Substitutions in an antibody Fv against a serine kinase

A tryptophan on an alanine-rich helix is the most distinctive residue of this site, which also spans a second helix and a loop. The target is a serine kinase, possibly just one domain of it.

Target sequence: MDRAELRLHLERLDAAVPALRASSPDRRHFWQAFANMAAAIESKAMTSEDAQFVGRRAEEILSWHGLESTDQSI

Starting Fv: VH: EVQLVESGGGLVQPDGSLRLSCAVSGYSTGSWTRWNWIRQTPGKGLEWVASVVTKDLTDYNPSVKGRITISRDGSKNTFYLQMNSLRAEDTAVYYCAKMHNDDSVNWLDVWGQGTLVTVSS VL: DIQLTQSPSSLSASVGDRVTITCRASKSISSDLGNYLNWYQQKPGRAPKLLIYAASNLQSGVPSRFSGSGSGTHFTLTISSLQPEDFATYYCQQSLLYPLTFGQGTKVEIK

All structures and binding outcomes here are computed predictions, not measurements. Numbering runs sequentially along each chain, and binder residues carry a VH or VL label.

The first variant, VH Asp56→Arg in CDR-H2, is level with the starting design in silico. The aspartate hydrogen-bonds to target Ser69 and packs against Thr70, while the arginine only grazes Thr70 and Gln72. A new salt bridge from VH Asp103 to target Lys44 may compensate.

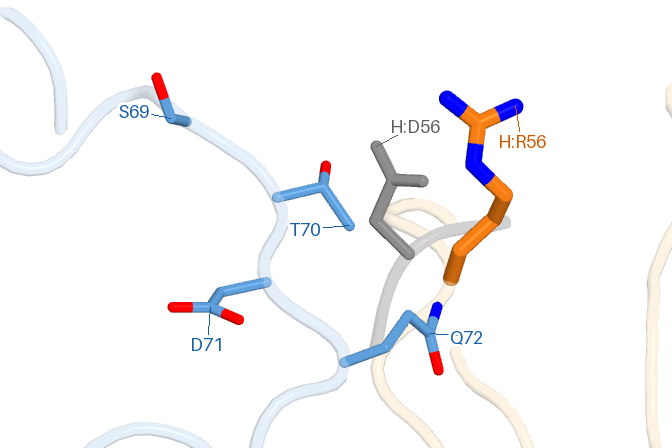
VH Asp56→Arg beside target Ser69 to Gln72, with the old side chain gray, the new one orange and the target blue. Throughout, dashed lines are the polar contacts of just the one model drawn; the description keeps to bonds found in a majority of the models.

Combining VH Trp32→Ile, VH Asp59→His and VL Pro99→Gln gives a far poorer predicted binder, with no reliable pose. VH Trp32, in CDR-H1, normally lies across both target helices, against Phe34, Ala35, Ala38, Ala39, Gly55, Ala58, Glu59 and Leu62. Isoleucine seems too small to cover that surface, though the loss could also involve VH Asp59 and its salt bridge to target Arg28.

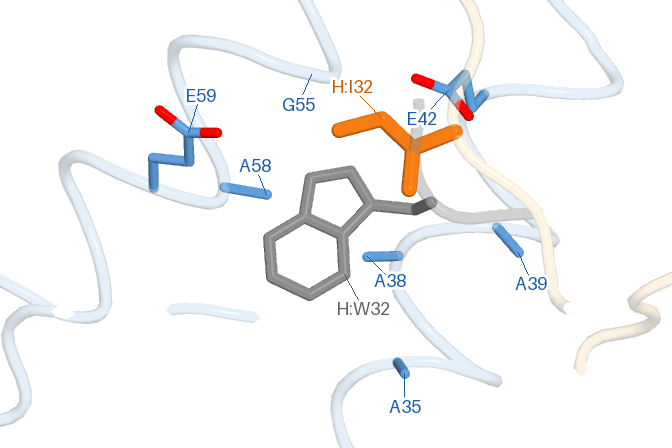
VH Trp32→Ile, overlaid on the earlier pose, near target Ala35, Ala38 and Gly55.

VH Ser28→Gln with VH Leu57→Asn leaves predicted binding about the same. The first position goes from brushing target Ser48 to no lasting contact. At the second, asparagine rests on target Trp31 as leucine did, so that contact apparently tolerates a polar side chain.

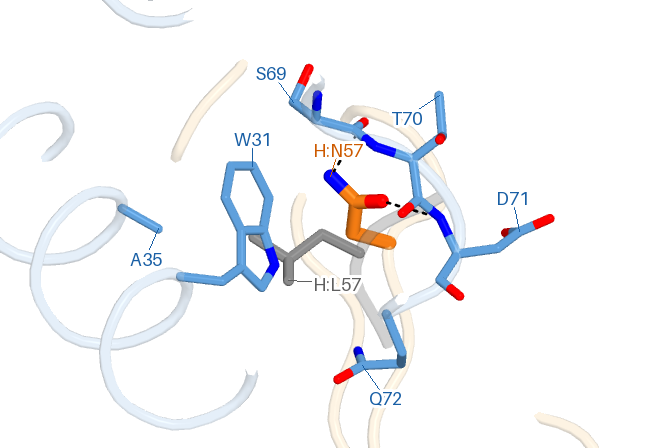
VH Leu57→Asn beside target Trp31 and Ala35.

VH Met99→Lys, in CDR-H3, underperforms in silico. Both side chains just reach target Asn36. VH Arg34 gains a hydrogen bond to that residue, while VH Trp32 loses its packing on target Gly55. An unpaired charge may be costly here, but the contacts give no clear answer.

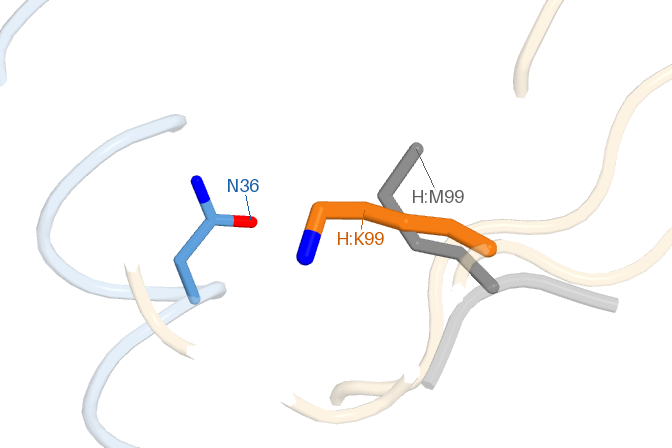
VH Met99→Lys near target Asn36.

VH Trp32→Tyr is a poorer predicted binder, and its placement is uncertain. Tyrosine remains aromatic, but probably cannot reproduce both the indole's broad packing and its hydrogen bond to the backbone of target Gly55.

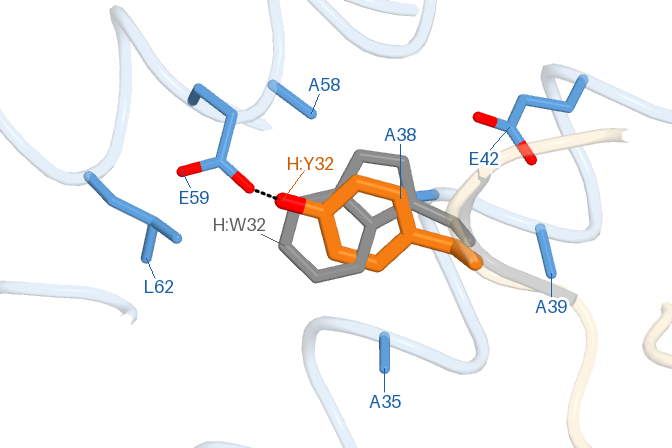
VH Trp32→Tyr among target Ala35, Ala38, Ala58 and Leu62.

VL Pro99→Gln alone, in CDR-L3, outperforms the starting design in silico and becomes the current lead. Proline skims target Arg28, and glutamine makes no persistent contact. The pose shifts, however: VL Tyr98 now packs on target Arg28, and VH Asp103 pairs with target Lys44. The benefit looks indirect, perhaps because removing proline lets the loop settle differently.

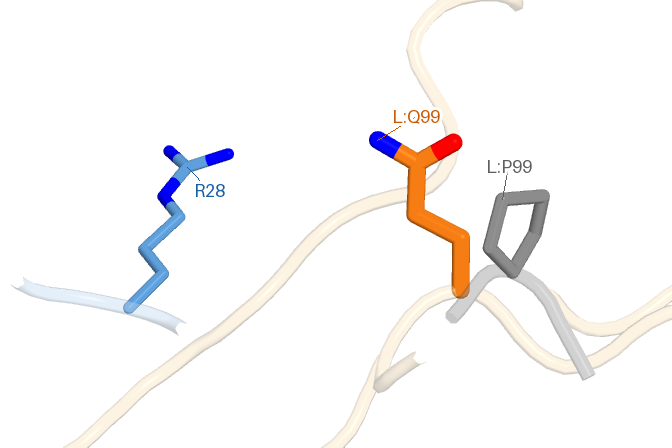
VL Pro99→Gln near target Arg28.

On this background, VH Thr58→Arg makes little predicted difference, so the current lead stays. Threonine has no stable target contact and arginine only brushes target Arg28, while the salt bridge from VH Asp103 to target Lys44 disappears.

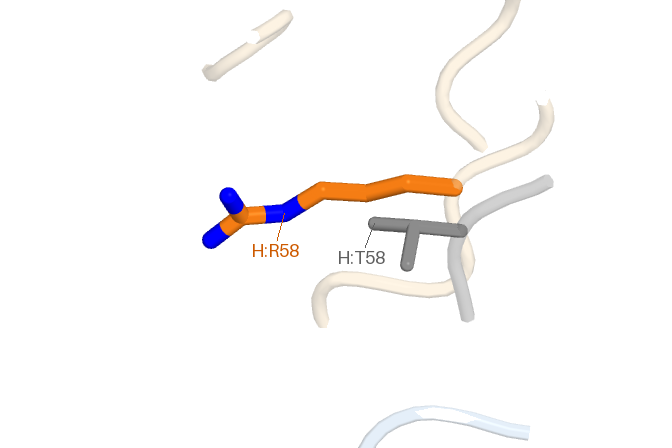
VH Thr58→Arg, with no target residue close enough to draw.

Together, VH Leu57→Asn, VH Asp59→Asn and VL Tyr98→Arg underperform badly in silico, leaving no dependable pose. In the current lead, VH Asp59 pairs with target Arg28, and VL Tyr98 hydrogen-bonds to it while packing on Arg28, His29 and Gln32. Removing an acid and adding a base beside that arginine plausibly creates repulsion, though the individual effects cannot be separated.

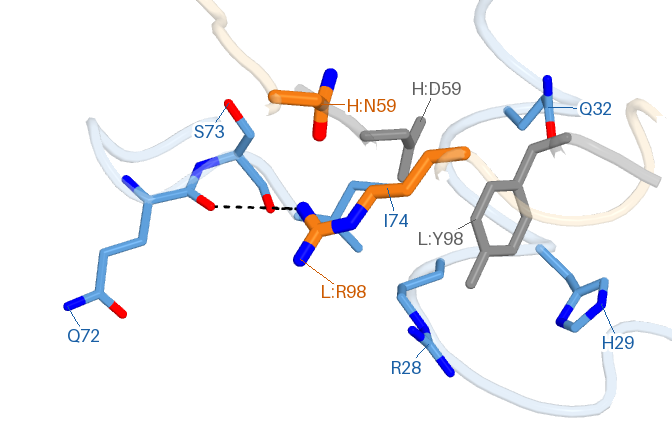
VL Tyr98→Arg and VH Asp59→Asn near target Arg28, His29 and Gln32.

VH Trp32→Phe with VH Thr33→Leu is a much poorer predicted binder. Phenylalanine keeps most of the packing but loses target Ala39 and the hydrogen bond to target Gly55, having no ring NH to donate. The leucine, replacing a marginal threonine contact, packs on Ala39 instead. Either substitution could contribute to the drop.

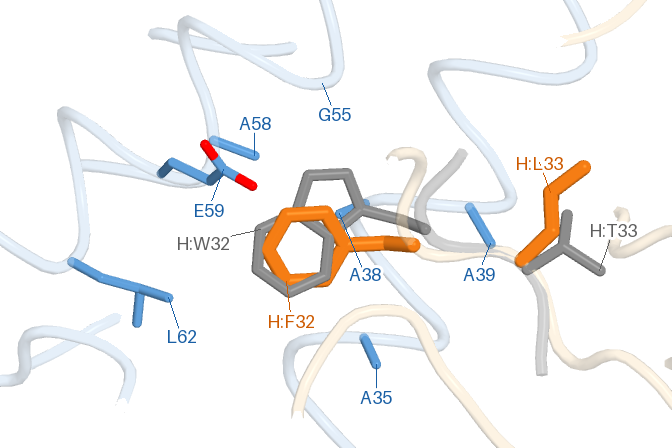
VH Trp32→Phe and VH Thr33→Leu near target Ala35, Ala39 and Gly55.

VH Lys55→Asn underperforms the current lead in silico. Lysine packs against target Glu59 and forms a salt bridge with it, whereas the shorter, neutral asparagine holds no contact. That loss may explain the result, along with VH Val53 leaving target Ala35 and VH Asp103 leaving target Lys44.

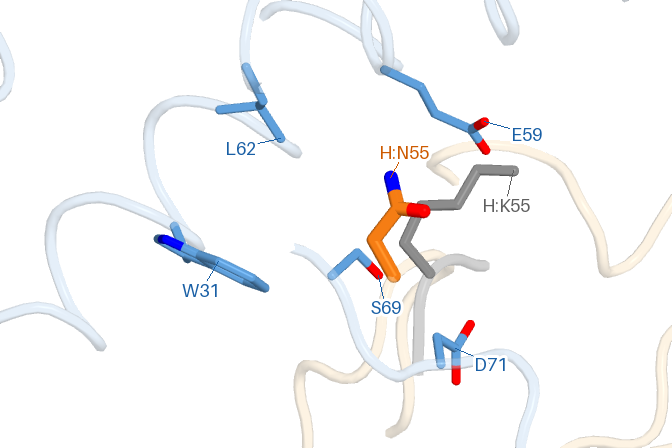
VH Lys55→Asn near target Trp31, Glu59 and Leu62.

Pairing VH Trp32→Leu with VH Arg34→Leu yields a far poorer predicted binder that finds no convincing pose. The arginine only skirts target Gln32, so losing the tryptophan's broad contact is the likelier cause, although a structural role for the arginine remains possible.

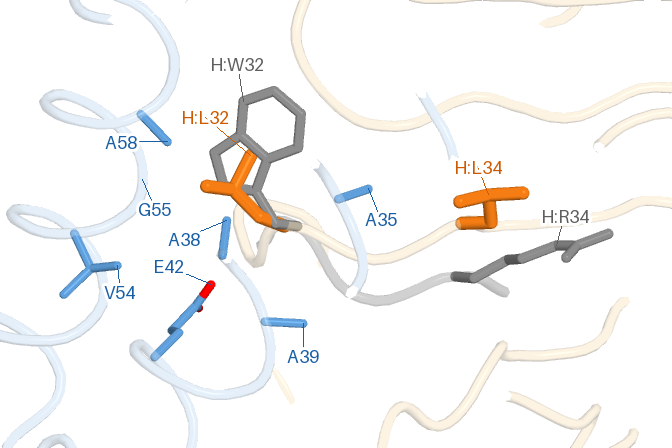
VH Trp32→Leu and VH Arg34→Leu near target Ala35, Ala38 and Gly55.

VH Asp59→Gln roughly ties the current lead in silico and is not kept. The salt bridge to target Arg28 gives way to faint contacts with Arg28, Gln32 and Ile74, and the bridges from VH Lys55 and VH Asp103 also go. None of these ion pairs appears indispensable.

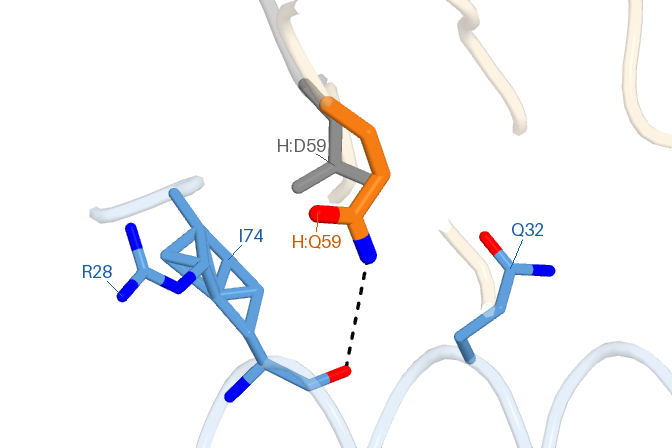
VH Asp59→Gln among target Arg28, Gln32 and Ile74.

VH Asp59→Phe with VH Met99→Gln is a better predicted binder and takes over as the current lead. Phenylalanine gives up the salt bridge to target Arg28 and packs on Gln32 and Ile74. Glutamine hydrogen-bonds to target Asn36, where methionine had no lasting contact. A ring against a hydrophobic side chain and an amide against an amide are both sensible matches, and either could supply the gain.

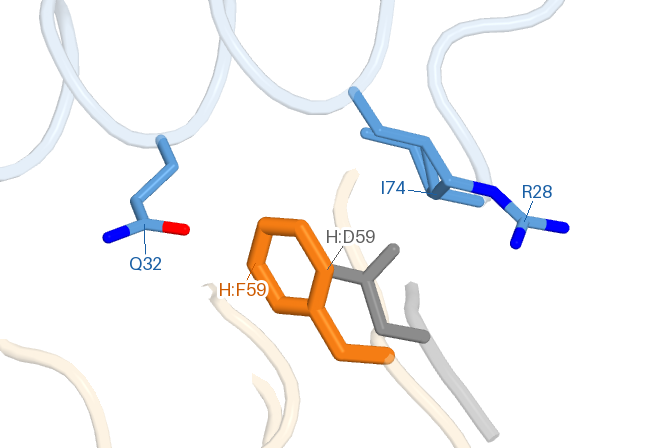
VH Asp59→Phe among target Arg28, Gln32 and Ile74.

VH Trp32→Phe by itself underperforms the current lead by a wide margin in silico. The smaller ring retains much of the packing but loses target Gly55 and Glu42, including the hydrogen bonds to both. This isolates the position and suggests that aromatic character is insufficient without the indole's size and NH.

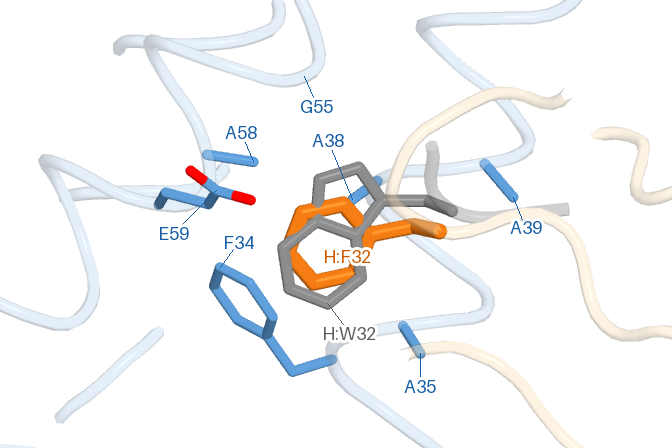
VH Trp32→Phe near target Phe34, Ala38 and Gly55.

The variant carrying VH Asp56→Arg, VH Thr58→Arg and VH Ser104→Asp outperforms in silico and is the new current lead. All three positions previously made slight contact at most. VH Arg56 now forms a salt bridge with target Glu59 and packs on Ser69. VH Arg58 pairs with target Asp71, and its backbone hydrogen-bonds to the backbone of Gln72 and Ile74. VH Asp104 packs on target Ala33 and hydrogen-bonds to Asn36. Each arginine alone changed little on earlier backgrounds, so the gain may come from the aspartate, the combination or the altered surroundings.

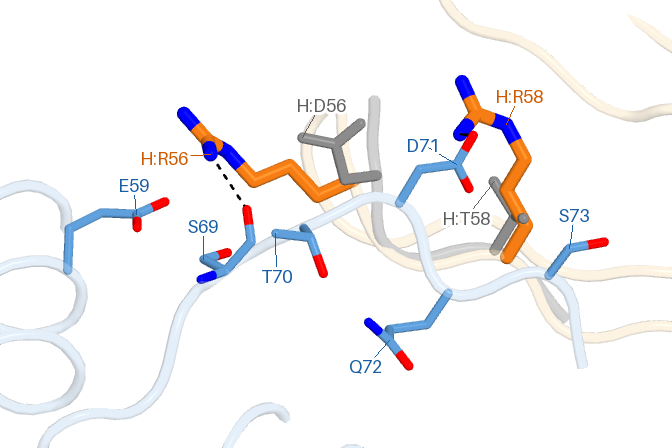
VH Asp56→Arg and VH Thr58→Arg beside target Glu59, Ser69, Asp71 and Gln72.

VH Val53→Ile with VH Phe59→Asp makes a poorer predicted binder. Isoleucine packs on target Ala35, which valine only grazed. Aspartate restores the salt bridge to target Arg28 and hydrogen-bonds to Gln32, but surrenders the ring's packing on those residues and Ile74. VH Asp104 also loses its hold on target Ala33 and Asn36.

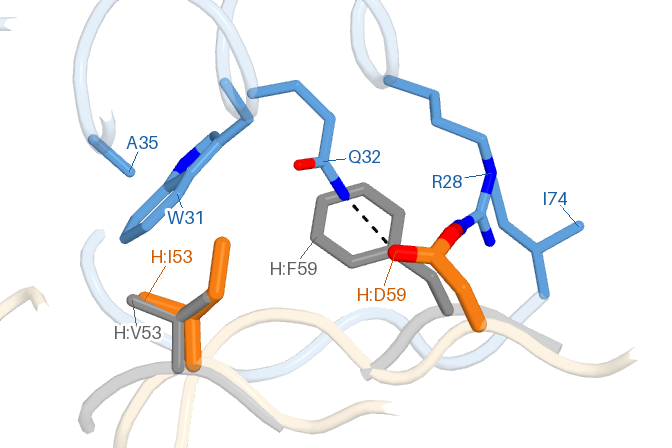
VH Phe59→Asp and VH Val53→Ile near target Arg28, Gln32, Ala35 and Ile74.

VH Phe59→Asp alone also underperforms in silico. The same exchange of packing for polar contacts occurs, and VH Asp104 again loses some of its contacts. The isoleucine is therefore not needed for a decline, and on this background the ring seems worth more than the salt bridge.

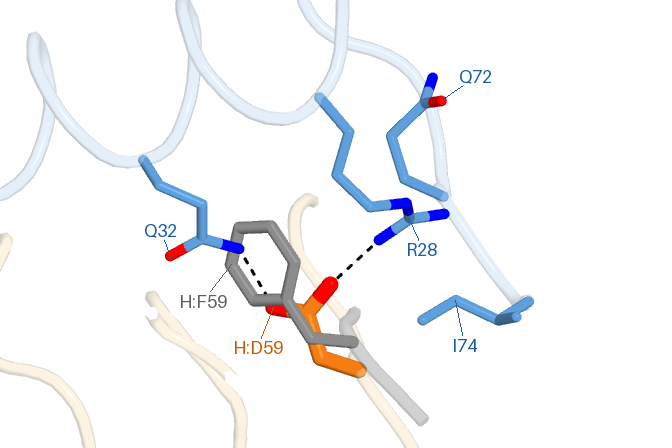
VH Phe59→Asp among target Arg28, Gln32, Gln72 and Ile74.

With VH Ser31→Trp, VH Phe59→Ile and VH Asn101→Gly, the Fv is a far poorer predicted binder. The new tryptophan packs on target Glu42, Gln52, Gly55 and Arg56, where serine only brushed Glu42. Isoleucine, however, keeps just target Ile74, and glycine gives up asparagine's packing on target Asn36, Ala39 and Ala40. VH Gln99 and VH Asp104 each lose a hydrogen bond to Asn36. These losses probably outweigh the added contact, though no single substitution can be blamed.

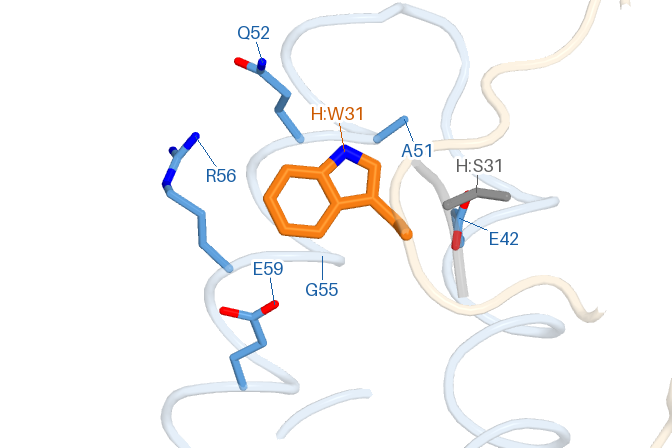
VH Ser31→Trp near target Glu42, Gln52, Gly55 and Arg56.

The best design overall carries VH Asp56→Arg, Thr58→Arg, Asp59→Phe, Met99→Gln and Ser104→Asp, plus VL Pro99→Gln. It is a far better predicted binder than the starting Fv, with a confidently modelled interface.

Final Fv: VH: EVQLVESGGGLVQPDGSLRLSCAVSGYSTGSWTRWNWIRQTPGKGLEWVASVVTKRLRFYNPSVKGRITISRDGSKNTFYLQMNSLRAEDTAVYYCAKQHNDDDVNWLDVWGQGTLVTVSS VL: DIQLTQSPSSLSASVGDRVTITCRASKSISSDLGNYLNWYQQKPGRAPKLLIYAASNLQSGVPSRFSGSGSGTHFTLTISSLQPEDFATYYCQQSLLYQLTFGQGTKVEIK

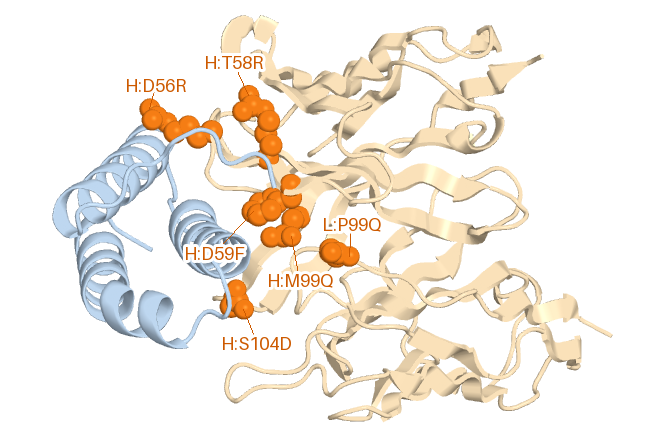
The final complex, with the target pale blue, the binder pale orange and side chains that differ from the start shown as orange spheres.

Above all, the predictions favor tryptophan at VH 32, covering the small residues of the target's two helices and hydrogen-bonding to the Gly55 backbone. They also favor phenylalanine at VH 59, against target Arg28, Gln32 and Ile74. With less certainty about individual contributions, they support tyrosine at VL 98 by target Arg28 and His29, arginines at VH 56 and 58 facing target Glu59 and Asp71, and polar partners for target Asn36 at VH 99 and 104. VH Asn101 and VH Lys55 look worth keeping, and glutamine is preferred to proline at VL 99. They disfavor every replacement tried for VH Trp32, even aromatic ones, as well as lysine at VH 99 and trading the ring at VH 59 for a salt bridge.